The starting design was a 71-residue helical minibinder against an acetyltransferase from Actinomycetes. All structures and binding outcomes here were computed, not measured.

Target sequence: MTDETTQVVRNADKSRYDVLYGGELAGFAAYTEVDDQVVFTHTEIDSAFAGKGLGKVLASGALDDVVGRDKVIVPVCPFIVSFVRKTDQYDDHVKWPR

Starting design: DNEMEALFEEFADAMVNSGESARSIFERYRSRFDGEDAEIVDDFERLFEYEGSDEFIKREVRSFYINYFLN

The two are predicted to dock like this:
Amino acid sequence: MTDETTQVVRNADKSRYDVLYGGELAGFAAYTEVDDQVVFTHTEIDSAFAGKGLGKVLASGALDDVVGRDKVIVPVCPFIVSFVRKTDQYDDHVKWPR
Amino acid sequence: DNEMEALFEEFADAMVNSGESARSIFERYRSRFDGEDAEIVDDFERLFEYEGSDEFIKREVRSFYINYFLN
Repeated sequence: MTDETTQVVRNADKSRYDVLYGGELAGFAAYTEVDDQVVFTHTEIDSAFAGKGLGKVLASGALDDVVGRDKVIVPVCPFIVSFVRKTDQYDDHVKWPR
Repeated sequence: DNEMEALFEEFADAMVNSGESARSIFERYRSRFDGEDAEIVDDFERLFEYEGSDEFIKREVRSFYINYFLN
């Protein structure tokens, strides 16, 4: 069954958040999780899914989940850094590396 | 058009196509950006602080360009 909804799902086995578009993997945000810190290191959207705003959907869904898990966001990947800097929504949940 | 987007593309292409170290490319380009774009580029220093391998840095700079401007 084809699904046109956009979903962000945590793929714990691969240590990443996946964005699904119509049920297909469209991109992901990889992390390393140590204690309560979720360190975002790489973000990628497949070129076949470009132009749909999925990068922002992925970032929002991933960071919302981290906050919902009572974890700390540590932005390293420049896309996540840029995303977090353009809003104050996550300020209380972000630890900036030095 | 947007000179800063074209400059980001040039920067990202240098990371992929040049045999230069990631640090050398970064230092050559970082002063060419202005305003908010300069702030974004300065934050790339975090990549070097986290993991300094050329392969990691070059991949992440190109991924940023794709994610930020093409998505």

The binder sat on the target through helices 3 and 4. On helix 3, Phe44, Leu47 and Tyr50 covered a patch formed by target Thr41, Val76 and Pro78, while binder Asp43 made a salt bridge with target Arg85. On helix 4, Phe64 lay against target Pro78 and Phe79, flanked by hydrogen bonds from binder Glu60, Asn67 and Tyr68.

## Mutant 1

Applied to the starting design, L47F, Y50L, N67R and N71T were predicted to be highly detrimental to binding. No reliable pose emerged. Binder Asn67 had hydrogen-bonded to the backbone of target Thr43 and Ile45, a geometry that the longer arginine might not reproduce. Reshaping binder Leu47 and Tyr50 over target Val76 could equally have been responsible.

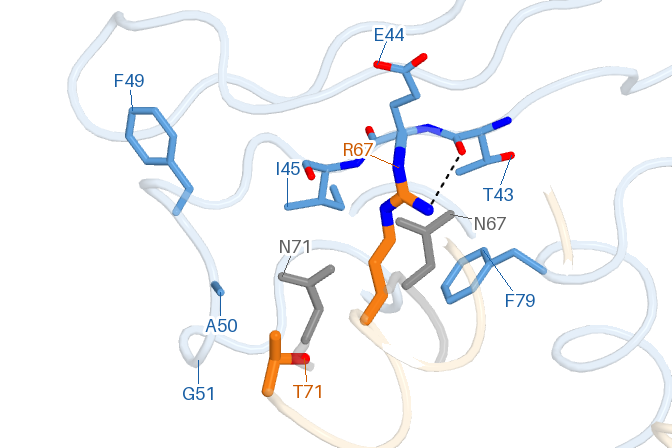
N67R and N71T near target Thr43, Ile45 and Ala50, with old side chains gray, new ones orange and target residues blue. Dashes in these pictures mark polar contacts in a single prediction; the description keeps to bonds found in a majority of the models.

## Mutant 2

R46Q, L47I, Y50H and F56K, compared with the starting design, were predicted to reduce affinity sharply. The mutant could not be placed with confidence. Binder Arg46 had rested on target Trp96 and hydrogen-bonded to the Pro97 backbone. Shortening it, while making binder positions 50 and 56 more polar, may have stripped away useful packing.

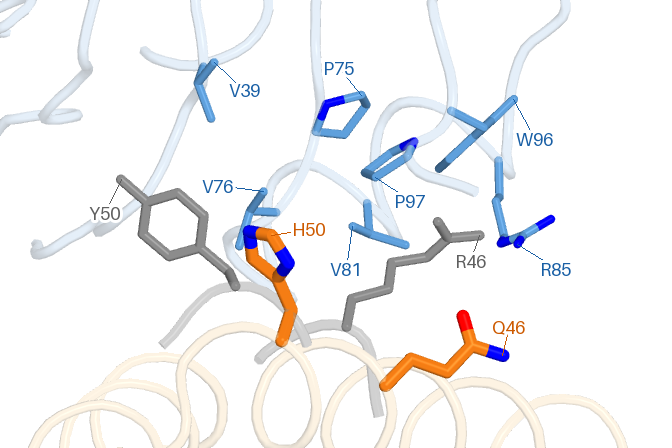
R46Q and Y50H overlaid on the earlier pose, near target Val76, Trp96 and Pro97.

## Mutant 3

Following F64H, predicted binding was greatly reduced, and the pose became uncertain. The binder's phenyl ring had covered target Pro78 and Phe79. Histidine is smaller and more polar, and probably matched these nonpolar rings poorly.

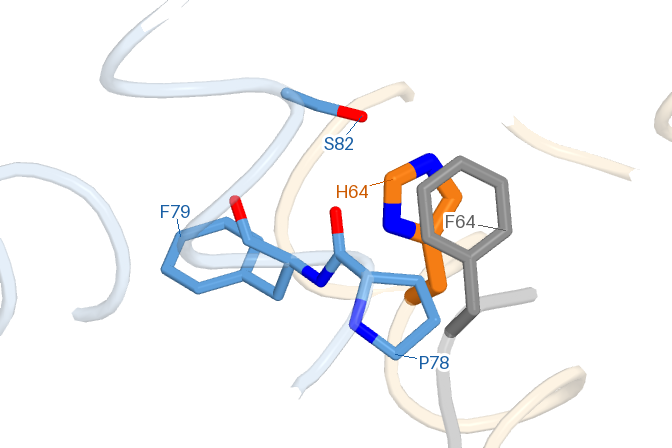
F64H beside target Pro78, Phe79 and Ser82.

## Mutant 4

E60T was predicted to be very harmful to binding. Binder Glu60 had leaned on target His42 and hydrogen-bonded to it. Threonine was probably too short to do the same and is less suited to a helix, although there was no dependable pose to inspect.

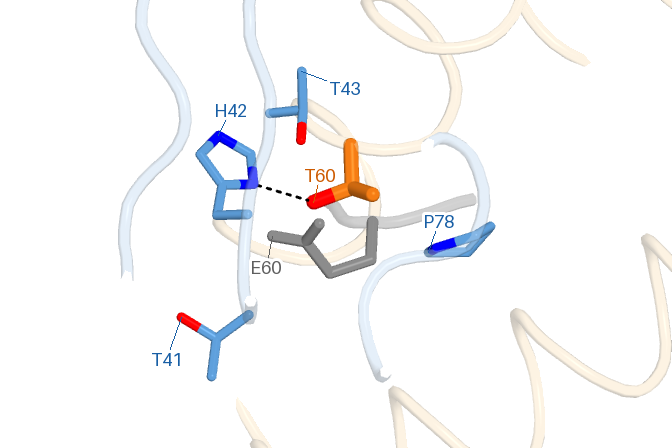
E60T beside target Thr41, His42 and Thr43.

## Mutant 5

Compared with the starting design, I66R was predicted to enhance affinity. Neither side chain at this helix 4 position touched the target steadily, so the effect was presumably indirect, perhaps because arginine suits a solvent-facing site. Elsewhere, binder Phe56 settled onto target Thr41 and Val76, while binder Arg46 lost its hydrogen bond to target Pro97 and binder Asn71 left target Ala50. This became the best design so far.

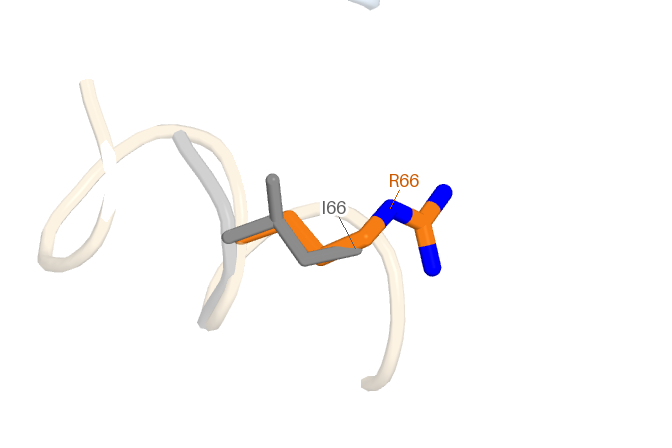
I66R, with no target residue near enough to draw.

## Mutant 6

After Y50R, modelled binding fell steeply, leaving no trustworthy pose. In the best design so far, binder Tyr50 spread across target Val39, Thr41 and Val76. A flexible, charged arginine seemed a poor substitute for a flat ring on this largely nonpolar surface.

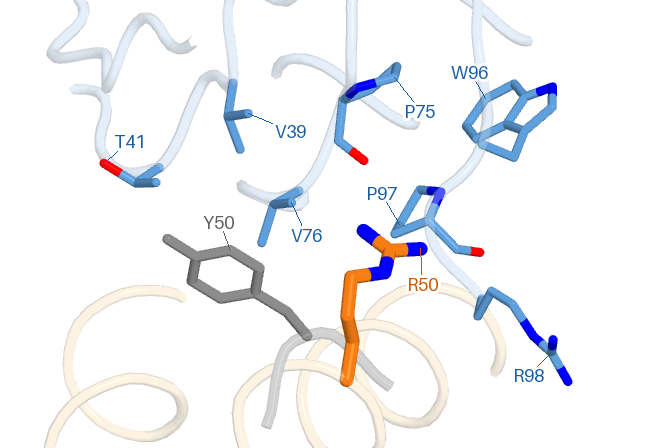
Y50R overlaid on the earlier pose, near target Val39, Thr41 and Val76.

## Mutant 7

Together, D43F, Y50F, F56K and Y68V were predicted to be strongly detrimental to binding. The complex was not confidently modelled. The changes removed the groups behind binder Asp43's salt bridge to target Arg85 and binder Tyr68's hydrogen bond to target Lys86. They also put a charge where binder Phe56 had met target Thr41 and Val76. The individual costs could not be separated.

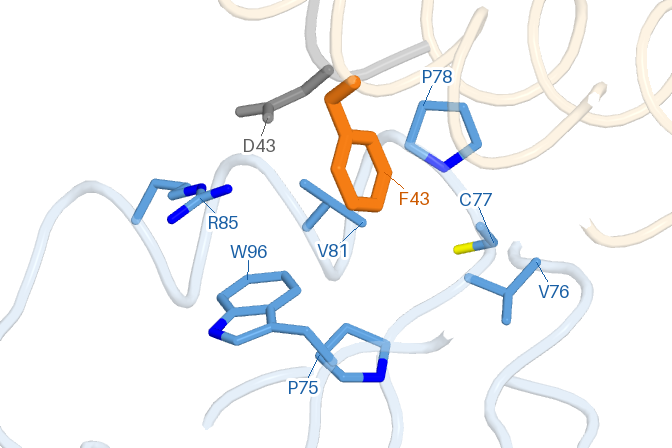
D43F overlaid on the earlier pose, near target Pro78, Val81 and Arg85.

## Mutant 8

D43M and F64H, compared with the best design so far, were predicted to lower affinity greatly. No convincing pose formed. Methionine could not replace binder Asp43's charge pairing with target Arg85, but F64H had already been damaging alone and might explain the whole loss.

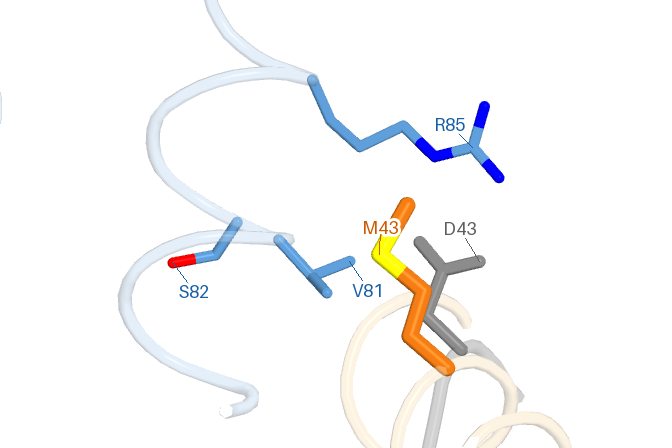
D43M overlaid on the earlier pose, near target Val81, Ser82 and Arg85.

## Mutant 9

Following F56Y and S63A, predicted binding was enhanced. Binder Tyr56 kept the ring contact with target Thr41 and added a hydrogen bond to its backbone, though it no longer lay against Val76. Binder position 63 only grazed target His42 and Thr43 before and after. The new bond was a plausible cause, but alanine's preference for helices may also have helped. Both changes were carried forward with I66R.

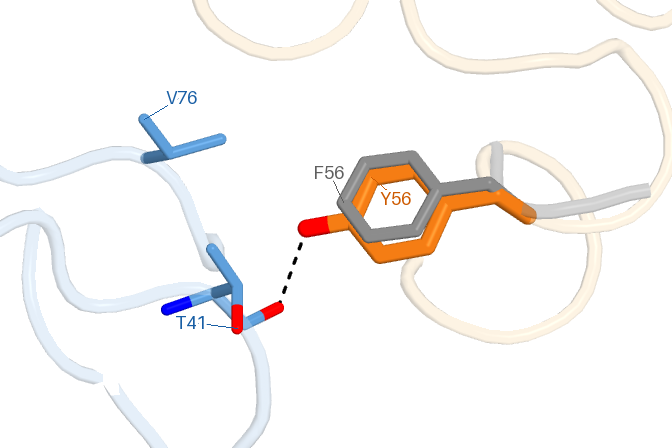
F56Y beside target Thr41 and Val76.

## Mutant 10

Applied to this updated binder, S24D, D37Y, E39L and F44H were predicted to benefit binding. Binder Leu39 lay against target Arg85, where glutamate had made no steady contact, and binder His44 kept phenylalanine's contact with target Pro78. Binder positions 24 and 37 stayed out of the interface.

Nearby, binder Glu36 gained salt bridges to target Arg85 and Lys86, binder Asp43 hydrogen-bonded to target Ser82, and binder Arg46 no longer sat close to the like charge of target Arg85. Better charge matching may have outweighed losses such as binder Tyr68's hydrogen bond to target Lys86. All four changes were kept, with none individually credited.

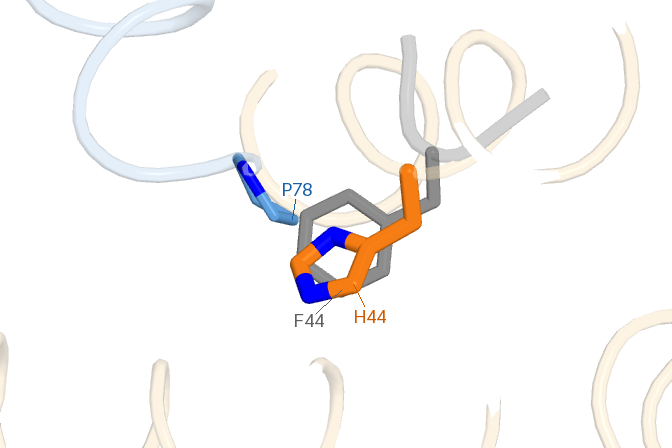
F44H beside target Pro78.

## Mutant 11

Relative to the best design so far, I40L, R46F, E49I and Y56I were predicted to weaken affinity severely. The binder's placement was unresolved. Isoleucine lacked the hydroxyl with which binder Tyr56 reached the target Thr41 backbone. Binder Arg46 had also lain along target Val81, Trp96 and Pro97, where a rigid ring might fit less well.

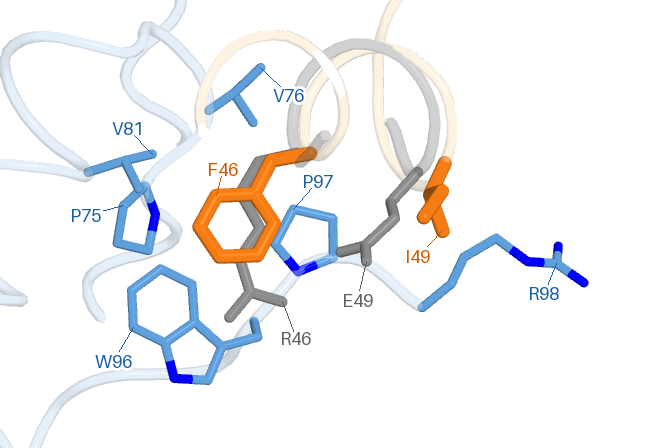
R46F and E49I overlaid on the earlier pose, near target Val81, Trp96 and Pro97.

## Mutant 12

After L39E, Y56F, A63S and R66I, all returns to starting residues, computed binding was much reduced. Binder Phe56 only brushed target Thr41, without the hydrogen bond. Binder Glu39 formed a salt bridge to target Arg85, but binder Glu36 lost its own, and binder Asp43 left target Ser82. New packing, including binder Ile66 on target Ser47, apparently did not compensate.

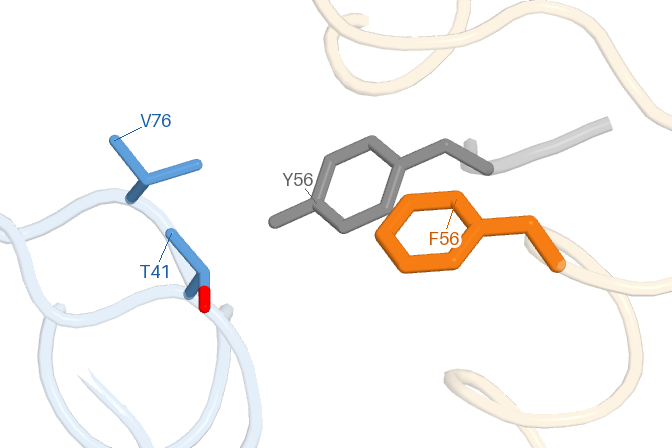
Y56F beside target Thr41 and Val76.

## Mutant 13

E5A with Y50R was predicted to be very damaging to binding. Binder position 5 stayed clear of the target. Binder Arg50 gave up tyrosine's packing and merely skimmed target Val76 and Arg98. The pose shifted, breaking the salt bridge from binder Glu36 to target Arg85. Given mutant 6, Y50R was the likelier cause.

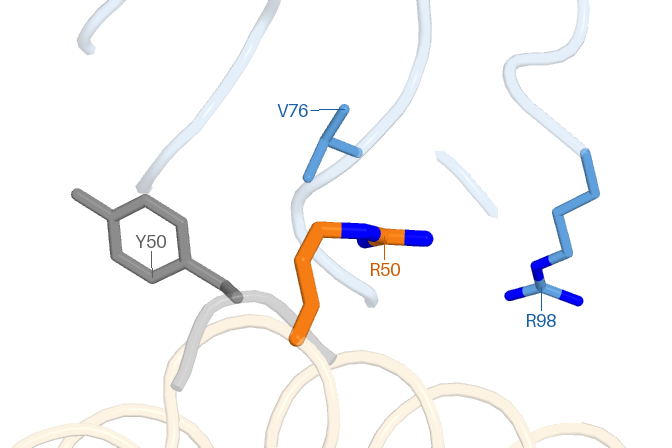
Y50R near target Val76 and Arg98, with the old binder overlaid on the new pose.

## Mutant 14

N2P and E51T, compared with the best design so far, were predicted to cut affinity sharply, with no credible pose. Binder Asn2 had made no steady contact, and binder Glu51, in a loop, had scarcely reached target Arg98. Lost charge attraction or altered backbone preferences were possible, but the contacts did not explain so large a drop.

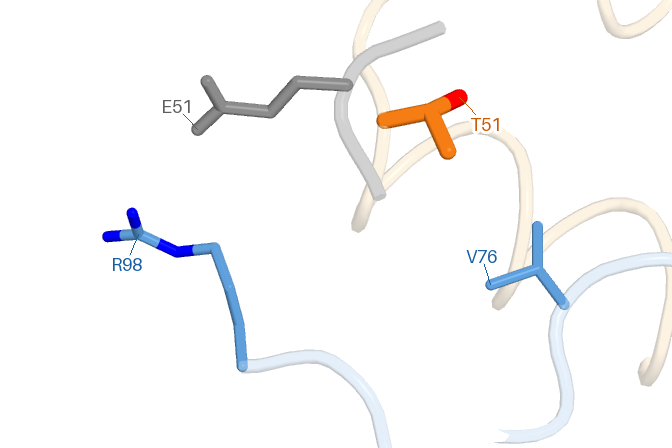
E51T overlaid on the earlier pose, near target Val76 and Arg98.

## Mutant 15

Following I57V, predicted binding was reduced. Neither residue held a target contact, so the smaller side chain may have changed how helix 4 packed within the binder. Binder Arg59 gained a salt bridge to target Glu44, but binder Glu36 lost its bridge to target Arg85, and binder Arg46 approached the similarly charged target Arg98.

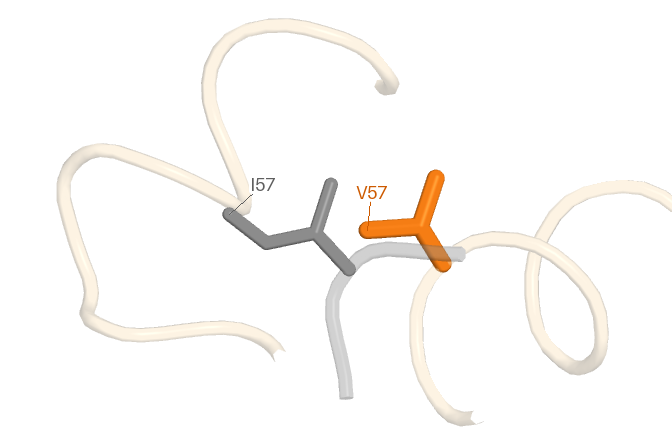
I57V, with no target residue close enough to show.

## Mutant 16

E45I was predicted to be highly detrimental to binding, and no reliable pose remained. Binder Glu45 had no lasting target contact, so the interface offered no explanation. A nonpolar, branched side chain may have disturbed helix 3.

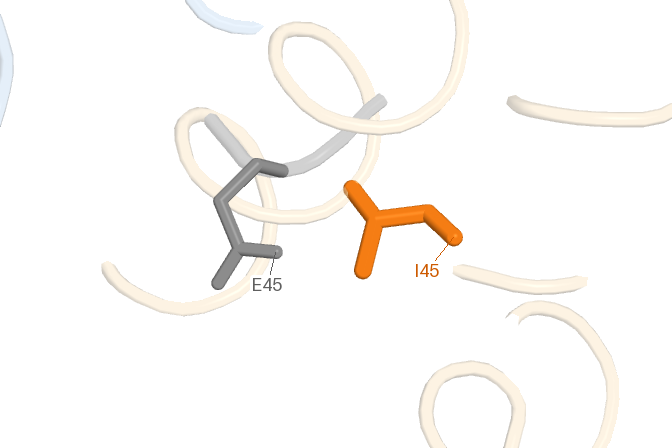
E45I overlaid on the earlier pose, with no target residue within drawing range.

## The best design and what the target favored

Mutant 10 was the best overall, with far better predicted binding than the start and a confidently modelled interface. It carried S24D, D37Y, E39L, F44H, F56Y, S63A and I66R.

Final design: DNEMEALFEEFADAMVNSGESARDIFERYRSRFDGEYALIVDDHERLFEYEGSDEYIKREVRAFYRNYFLN

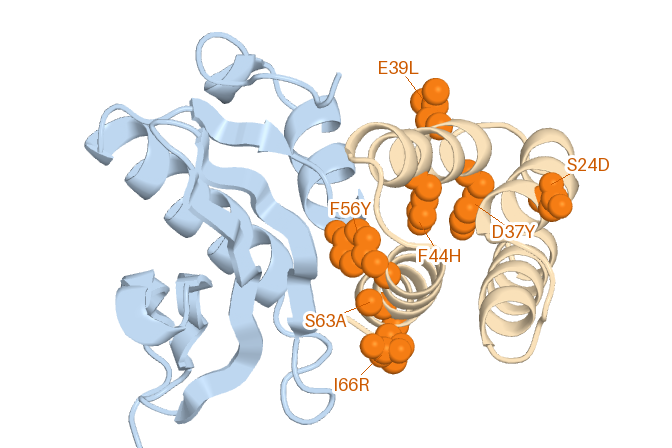
The final complex, with the target pale blue, the binder pale orange and side chains that differ from the start as orange spheres.

The predictions favored a largely nonpolar center: binder Tyr50 on target Val39, Thr41 and Val76, binder Leu47 on target Val76 and Pro78, and binder Phe64 on target Pro78 and Phe79. Histidine was accepted at binder position 44, among other changes, but not at 64.

Around that center, they favored hydrogen-bonding side chains of suitable reach: binder Glu60 to target His42, binder Tyr56 to the target Thr41 backbone, and binder Asn67 to the target Thr43 and Ile45 backbone. The basic patch of target Arg85 and Lys86 was best met by acidic binder Glu36 and Asp43, with Leu39 alongside. Of these preferences, only those at binder positions 50, 60 and 64 were tested by single changes.

The predictions argued against putting arginine at binder position 50, making Phe64 more polar or shortening Glu60. Away from the interface, they favored arginine at binder position 66 and leaving Glu45 and Ile57 alone.